# Mutating a minibinder against ATP synthase subunit delta

The target was ATP synthase subunit delta from Oscillospiraceae.

Target sequence: MAELAEKIYGDALFQSALEENKLEQVKAELDALTAVFQAEPAFLAMMDSPAMDAGDKQKILKETFAGSVEEILYNFLRILSDKRRMGLFLSIADQFGALYRQHLGLLEVEAVTAVAMSENQKQKLRDKLSELTGKQILLQNSVDASILGGVILKYNNQEINGSVREKLSALRHQIRGVIA

Starting binder: MKLSEKEVEELYKKYKAKIKKAKEKFGGDEEEYLEFLKKLLKGGSAEEIKIVAEVLKEIKKNE

Co-folded model of the target and the binder:
Amino acid sequence: MAELAEKIYGDALFQSALEENKLEQVKAELDALTAVFQAEPAFLAMMDSPAMDAGDKQKILKETFAGSVEEILYNFLRILSDKRRMGLFLSIADQFGALYRQHLGLLEVEAVTAVAMSENQKQKLRDKLSELTGKQILLQNSVDASILGGVILKYNNQEINGSVREKLSALRHQIRGVIA
Amino acid sequence: MKLSEKEVEELYKKYKAKIKKAKEKFGGDEEEYLEFLKKLLKGGSAEEIKIVAEVLKEIKKNE
Repeated sequence: MAELAEKIYGDALFQSALEENKLEQVKAELDALTAVFQAEPAFLAMMDSPAMDAGDKQKILKETFAGSVEEILYNFLRILSDKRRMGLFLSIADQFGALYRQHLGLLEVEAVTAVAMSENQKQKLRDKLSELTGKQILLQNSVDASILGGVILKYNNQEINGSVREKLSALRHQIRGVIA
Repeated sequence: MKLSEKEVEELYKKYKAKIKKAKEKFGGDEEEYLEFLKKLLKGGSAEEIKIVAEVLKEIKKNE
């Protein structure tokens, strides 16, 4: 149920941004807001608080974001606030991001390594993944010193067909030389 | 509007100093700190807001 609501809101925002040819700008603004709310969760909690008057919430949105973000996104934030759904913002942004990546044919891959990858290592991995998948690769590296070595590849299964997924799973052992 | 690398670096240093000072001044007073953040974000472009977020992440990670 919460998952369905997040999908409905994310799809609506995506379609609105696409129809108005503002997709890139809205995506950039969503990423910026997401980053702030993740860094300071209390800010989002304040906006979602039932103790705050609806008029005060609208005033904060206007004073903070009106004129700073695209009208589509500003109006969307007002709708979420009025519907008391601001708590879903991060999940809605995730849905928008998934649609955005699907729209561009991008494949997001997270590479978990024991030690941070160099830029040269990242580029080699991106090239190999692009060669195998036929997609443009958005690579993120995360460090987890507790793994015994090698690389853990994480990707969105919904964006990859089964034959590509099997190749990526098999590739983990082959890419040790690229990373190490 | 796209910021140059120099502009990004200058804003990063500016926001880092402001946020560190605000954290020291408000000492865990969440309401006053959130009011500071609201004023810091006011009128900012997506690029400026993202720089604020990056500073916040760095300061939190180093705490």

All structures and binding effects described here were computed, not measured.

## Trial 1: L34→F + K38→M

In the binder's second helix, L34 lay against target A42, F43 and M46, and K38 against target I60. Replacing both gave a large predicted gain, making this the best design so far. F34 contacted target F43, M46, M47 and M52, while M38 reached F43, I60, T64 and F65. The binder's loop traded backbone hydrogen bonds with target S68 for one with T64. An aromatic ring and a flexible, uncharged chain probably suited this hydrophobic patch, though their contributions were not separated.

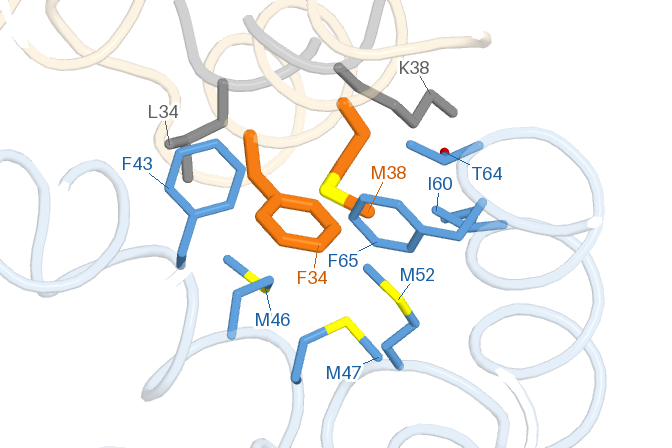
L34→F + K38→M by target F43, M46, M47, M52, I60, T64 and F65, with old side chains gray, new ones orange and target residues blue. The close-ups each come from a single predicted structure, whose polar contacts are dashed; a bond that most other predictions lack is treated as absent in the text.

## Trial 2: F34→R + L37→I + K42→W

Binder F34 occupied the hydrophobic patch, L37 touched target E40 and F43, and loop residue K42 met target T64. Predicted affinity was far lower, and no reliable binding arrangement emerged. Placing a charged arginine in the patch was one plausible cause.

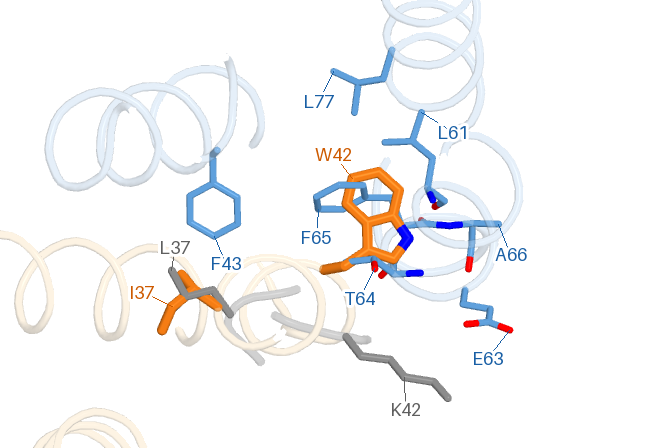
L37→I and K42→W, overlaid on the earlier pose, near target F43, E63, T64 and F65.

## Trial 3: K42→R

Changed alone, the binder lysine resting on target T64 produced a predicted loss. Arginine kept that contact and added a salt bridge to target E63, so the contacts did not explain the result.

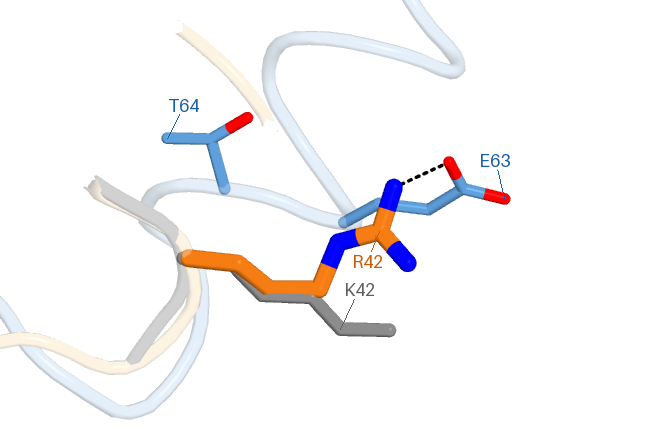
K42→R beside target E63 and T64.

## Trial 4: E30→S + A53→S

Binder E30 grazed target M46, and A53, in the third helix, sat against target A35 and V36. The pair was predicted to impair binding severely, leaving the complex's geometry uncertain. A hydroxyl at position 53 may have fitted poorly against those nonpolar residues.

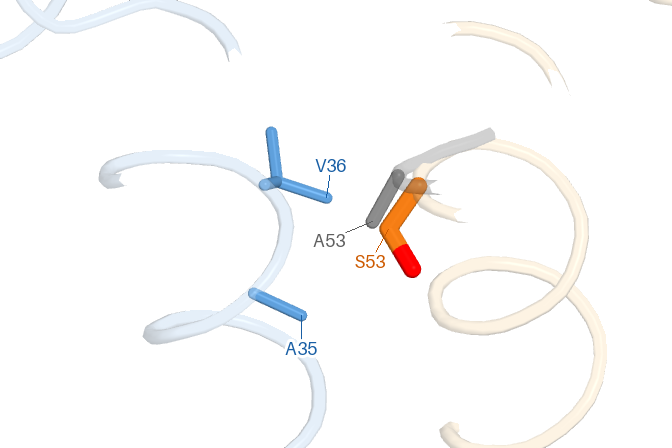
A53→S beside target A35 and V36.

## Trial 5: F34→I + M38→Y + K50→M

Binder F34 and M38 covered the patch around target F43, while K50 leaned on target D31 and A32. A large predicted loss followed, without a dependable pose. Branched isoleucine and rigid tyrosine may have matched the patch less well.

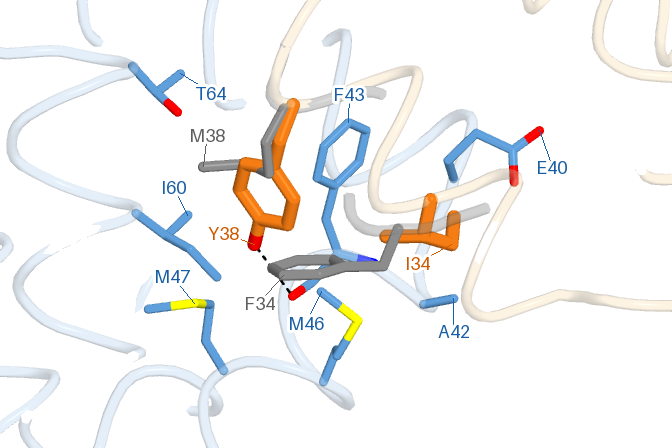
F34→I and M38→Y near target F43, M46, M47, I60 and T64.

## Trial 6: G44→M

G44, in the binder's loop, only brushed target S68. Methionine was predicted to improve binding and was carried forward. It scarcely touched the target either, but binder M38 gained a hydrogen bond to the T64 region of the target through a backbone group, and binder I49 replaced L41 against target V36. The effect was probably indirect, perhaps through loop shape.

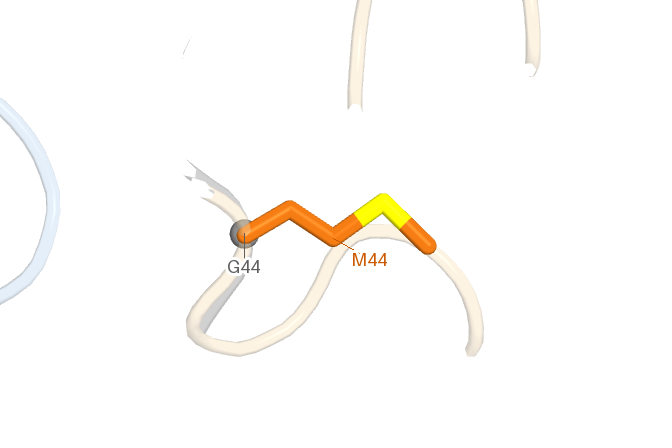
G44→M, with no target residue close enough to draw.

## Trial 7: E31→K + V55→I + K60→E

Binder E31 lightly touched target M46 and M52, V55 had no consistent contact, and K60 skirted target A39, E40 and P41. Predicted affinity was much lower, and the binder could not be placed reliably. Repulsion between the new E60 and target E40 may have contributed.

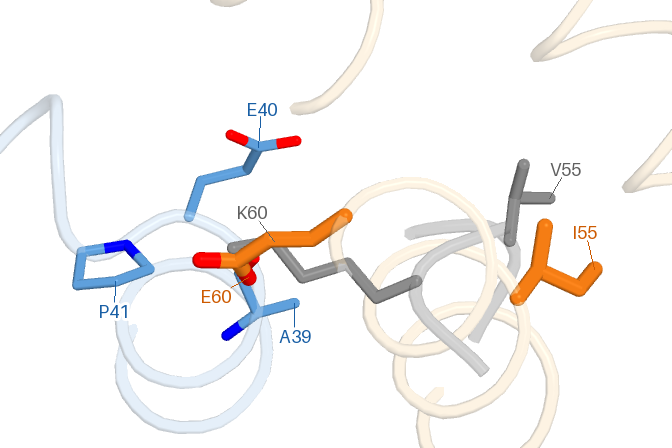
V55→I and K60→E, with target A39, E40 and P41.

## Trial 8: Y33→F + L41→A + K50→P

Binder Y33 grazed target E40, L41 contacted F43, and K50 met D31 and A32. The outcome was a large predicted loss, with no trustworthy model of the complex. Proline could have disrupted the third helix, and alanine removed hydrophobic bulk.

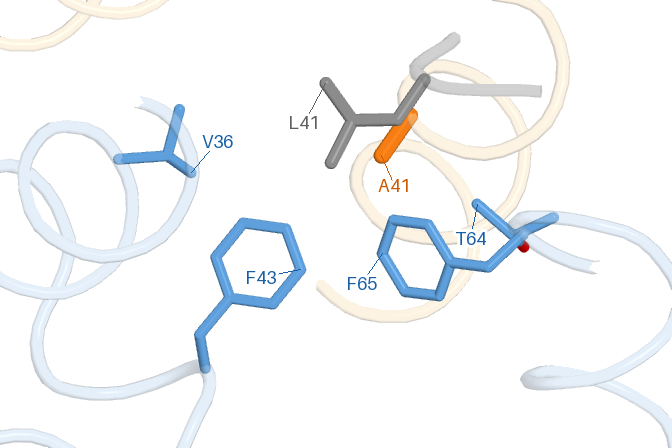
L41→A, overlaid on the earlier pose, near target V36, F43, T64 and F65.

## Trial 9: L37→Q + M44→K

Binder L37 rested on target F43, and M44 brushed S68. These mutations were predicted to impair binding greatly. Q37 touched target E40 and F43, K44 remained peripheral, and binder M38 lost its hydrogen bond to target T64. A polar amide was probably a poor neighbor for the F43 ring, although the loop mutation could also have mattered.

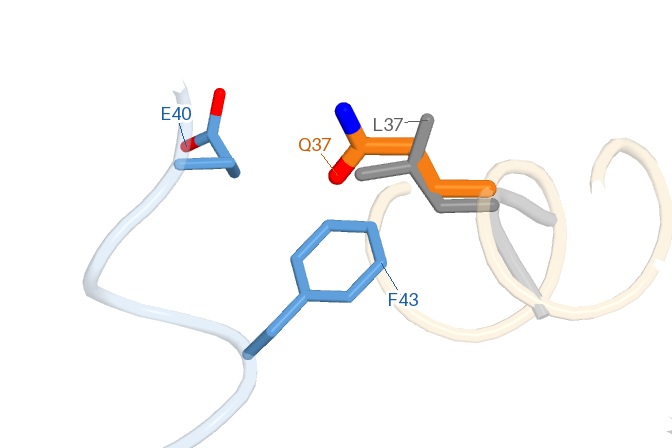
L37→Q beside target E40 and F43.

## Trial 10: G43→Q + M44→G + K50→S

Binder G43 shared a backbone hydrogen bond with target T64, M44 lay near S68, and K50 contacted D31 and A32. Predicted affinity was far lower. Q43 added hydrogen bonds to the backbone of target E63 and A66, and G44 bonded to S68. However, S50 hardly reached target A32, and binder M38 lost both its F65 contact and its T64 hydrogen bond. The new polar contacts apparently did not compensate.

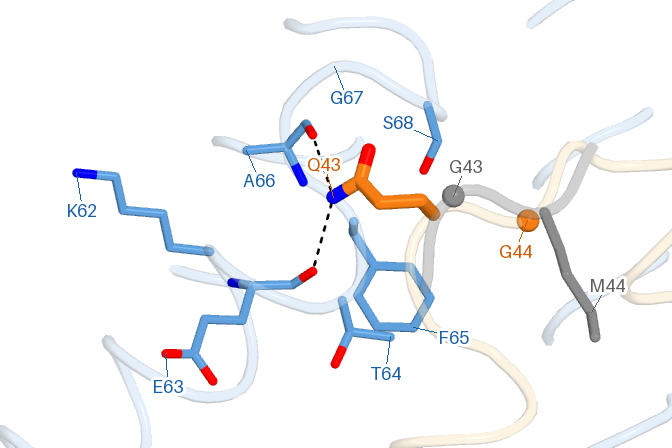
G43→Q and M44→G along target residues K62 to S68.

## Trial 11: E31→K + M38→L

Binder E31 bordered target M46 and M52, while M38 contacted F43, I60, T64 and F65. The predicted loss was large. K31 only grazed target M46, and L38 lacked the F65 contact and T64 hydrogen bond, while binder F34 lost target M52. Shorter, branched leucine may have lacked methionine's reach.

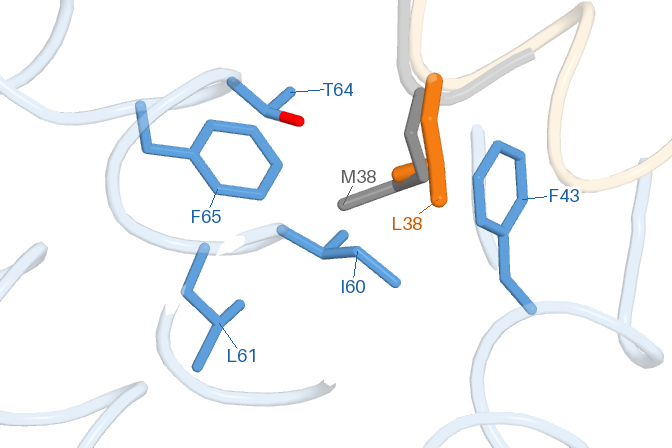
M38→L among target F43, I60, L61, T64 and F65.

## Trial 12: L37→I + K42→Q + K60→N

Binder L37 contacted target F43, K42 met T64, and K60 barely reached A39, E40 and P41. Predicted affinity was higher, and this became the best design so far. I37 stayed on target F43, Q42 moved to E63, and N60 hydrogen-bonded to E40 and the A39 backbone. Binder Y33 gained contact with target F43 as M38 and L41 lost it. The asparagine's bonds offered a plausible reason, though no mutation was isolated. Isoleucine 37, also present in trial 2, was evidently tolerable here.

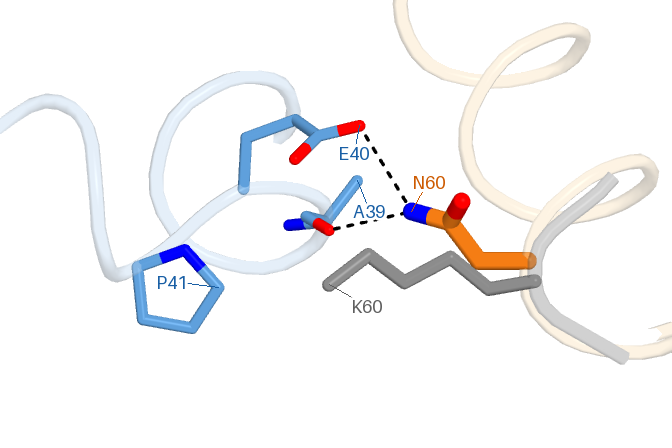
K60→N beside target A39, E40 and P41.

## Trial 13: N60→E

Binder N60 was hydrogen-bonded to target A39 and E40. Glutamate was predicted to impair binding. It lost both bonds and brought a negative charge close to target E40, suggesting that this site preferred a neutral hydrogen-bond donor.

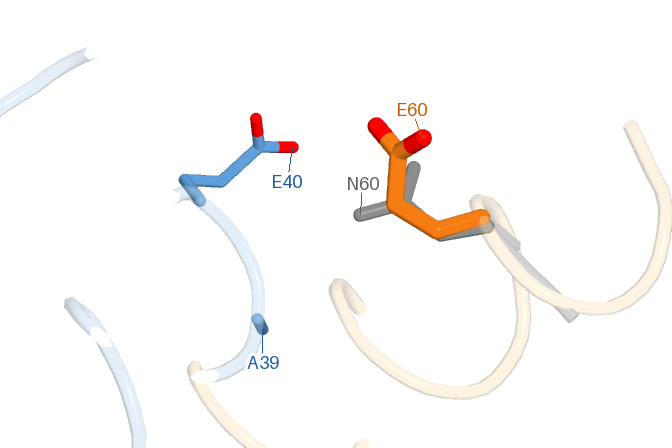
N60→E beside target A39 and E40.

## Trial 14: E30→M + G43→A + M44→Y

Binder E30 now lay against target M46, while G43 skimmed T64 and S68, and M44 skimmed S68. A large predicted loss resulted, with no credible pose. The loop may have needed glycine's backbone freedom at position 43, but the cause remained unresolved.

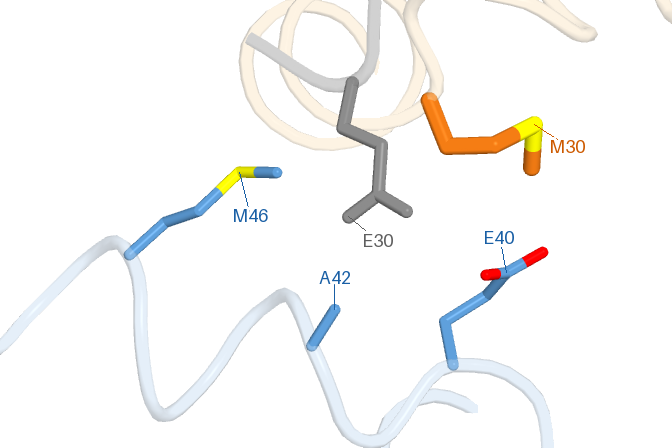
E30→M, overlaid on the earlier pose, near target E40, A42 and M46.

## Trial 15: L41→F + G43→D

Binder L41 and G43 both lightly touched target T64, with G43 also near S68. Predicted affinity was much lower, and the binder's placement was uncertain. Larger side chains might have crowded the end of the helix and the loop.

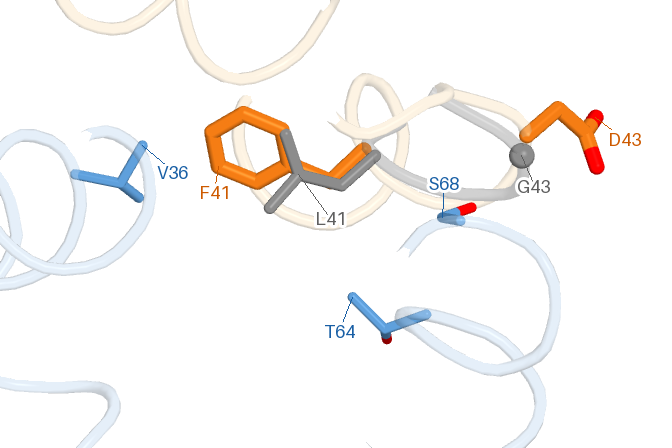
L41→F and G43→D near target V36, T64 and S68.

## Trial 16: E30→V + M38→Y

Binder E30 contacted target M46, and M38 contacted I60, T64 and F65. The combination was predicted to impair binding substantially. V30 made no lasting contact. Y38 reached target F43 but, like leucine earlier, lost F65 and the T64 hydrogen bond, suggesting that methionine's slender shape mattered.

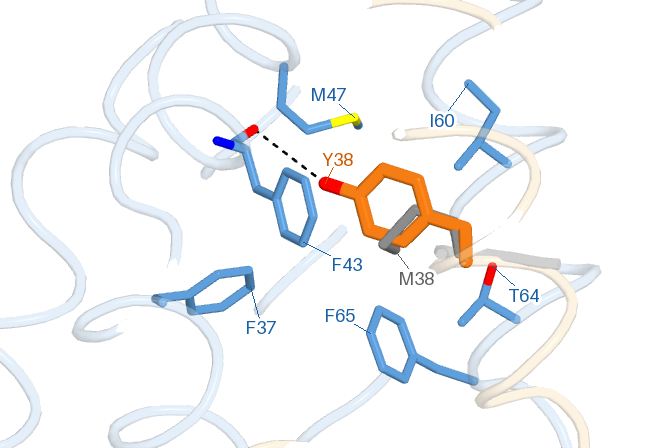
M38→Y near target F43, M47, I60, T64 and F65.

## Trial 17: E30→L + F34→Y

Binder E30 touched target M46, and F34 covered F43, M46, M47 and M52. The mutations brought a large predicted loss. L30 had no steady contact, and Y34 hydrogen-bonded to target E40 while leaving M47 and M52. The hydroxyl may have drawn the ring away from those methionines.

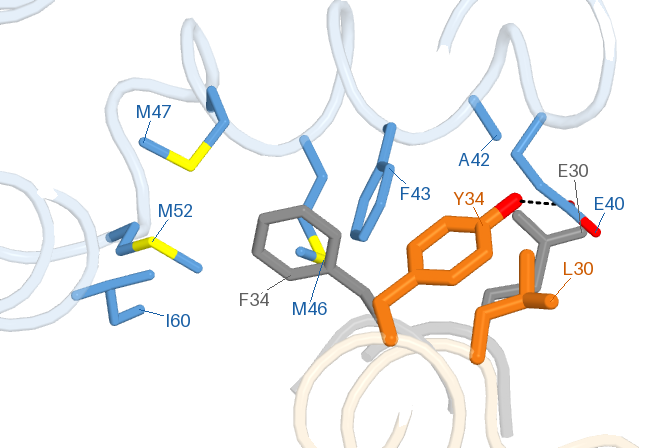
E30→L and F34→Y near target E40, F43, M46, M47 and M52.

## The final design and what the target favors

The best design overall came from trial 12 and carried L34→F + L37→I + K38→M + K42→Q + G44→M + K60→N. Its predicted affinity was far higher than the starting binder's, and its interface was modelled with confidence.

Final binder: MKLSEKEVEELYKKYKAKIKKAKEKFGGDEEEYFEFIMKLLQGMSAEEIKIVAEVLKEINKNE

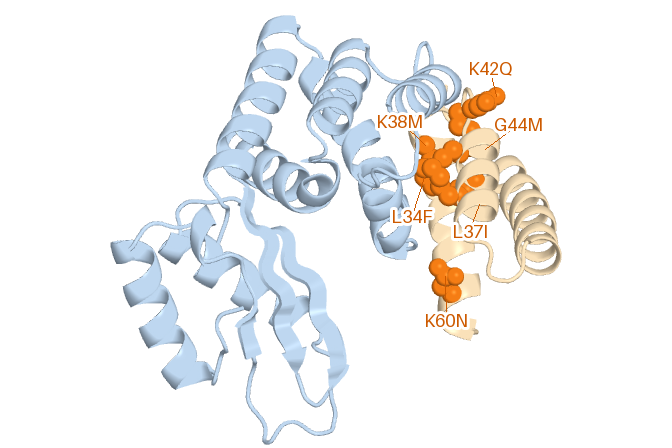
The final complex, with the target pale blue, the binder pale orange and mutated side chains as orange spheres.

The predictions favor a hydrophobic second helix: phenylalanine at binder position 34 against target F43, M46, M47 and M52, methionine at 38 against I60, T64 and F65, and leucine or isoleucine at 37 against F43. In the third helix, binder A46, I49, K50 and A53 cover the target stretch from A28 to V36, and a neutral donor such as asparagine at 60 suits target A39 and E40. In the loop, methionine is favored over glycine at 44.

The clearest things to avoid are glutamate at binder position 60 and arginine at 42. Replacing E30, F34, M38, L41, G43, K50 or A53 was also disfavored, though only in combinations that left individual blame uncertain. Extra hydrogen bonds or salt bridges did not ensure a predicted gain, particularly when hydrophobic contacts were lost.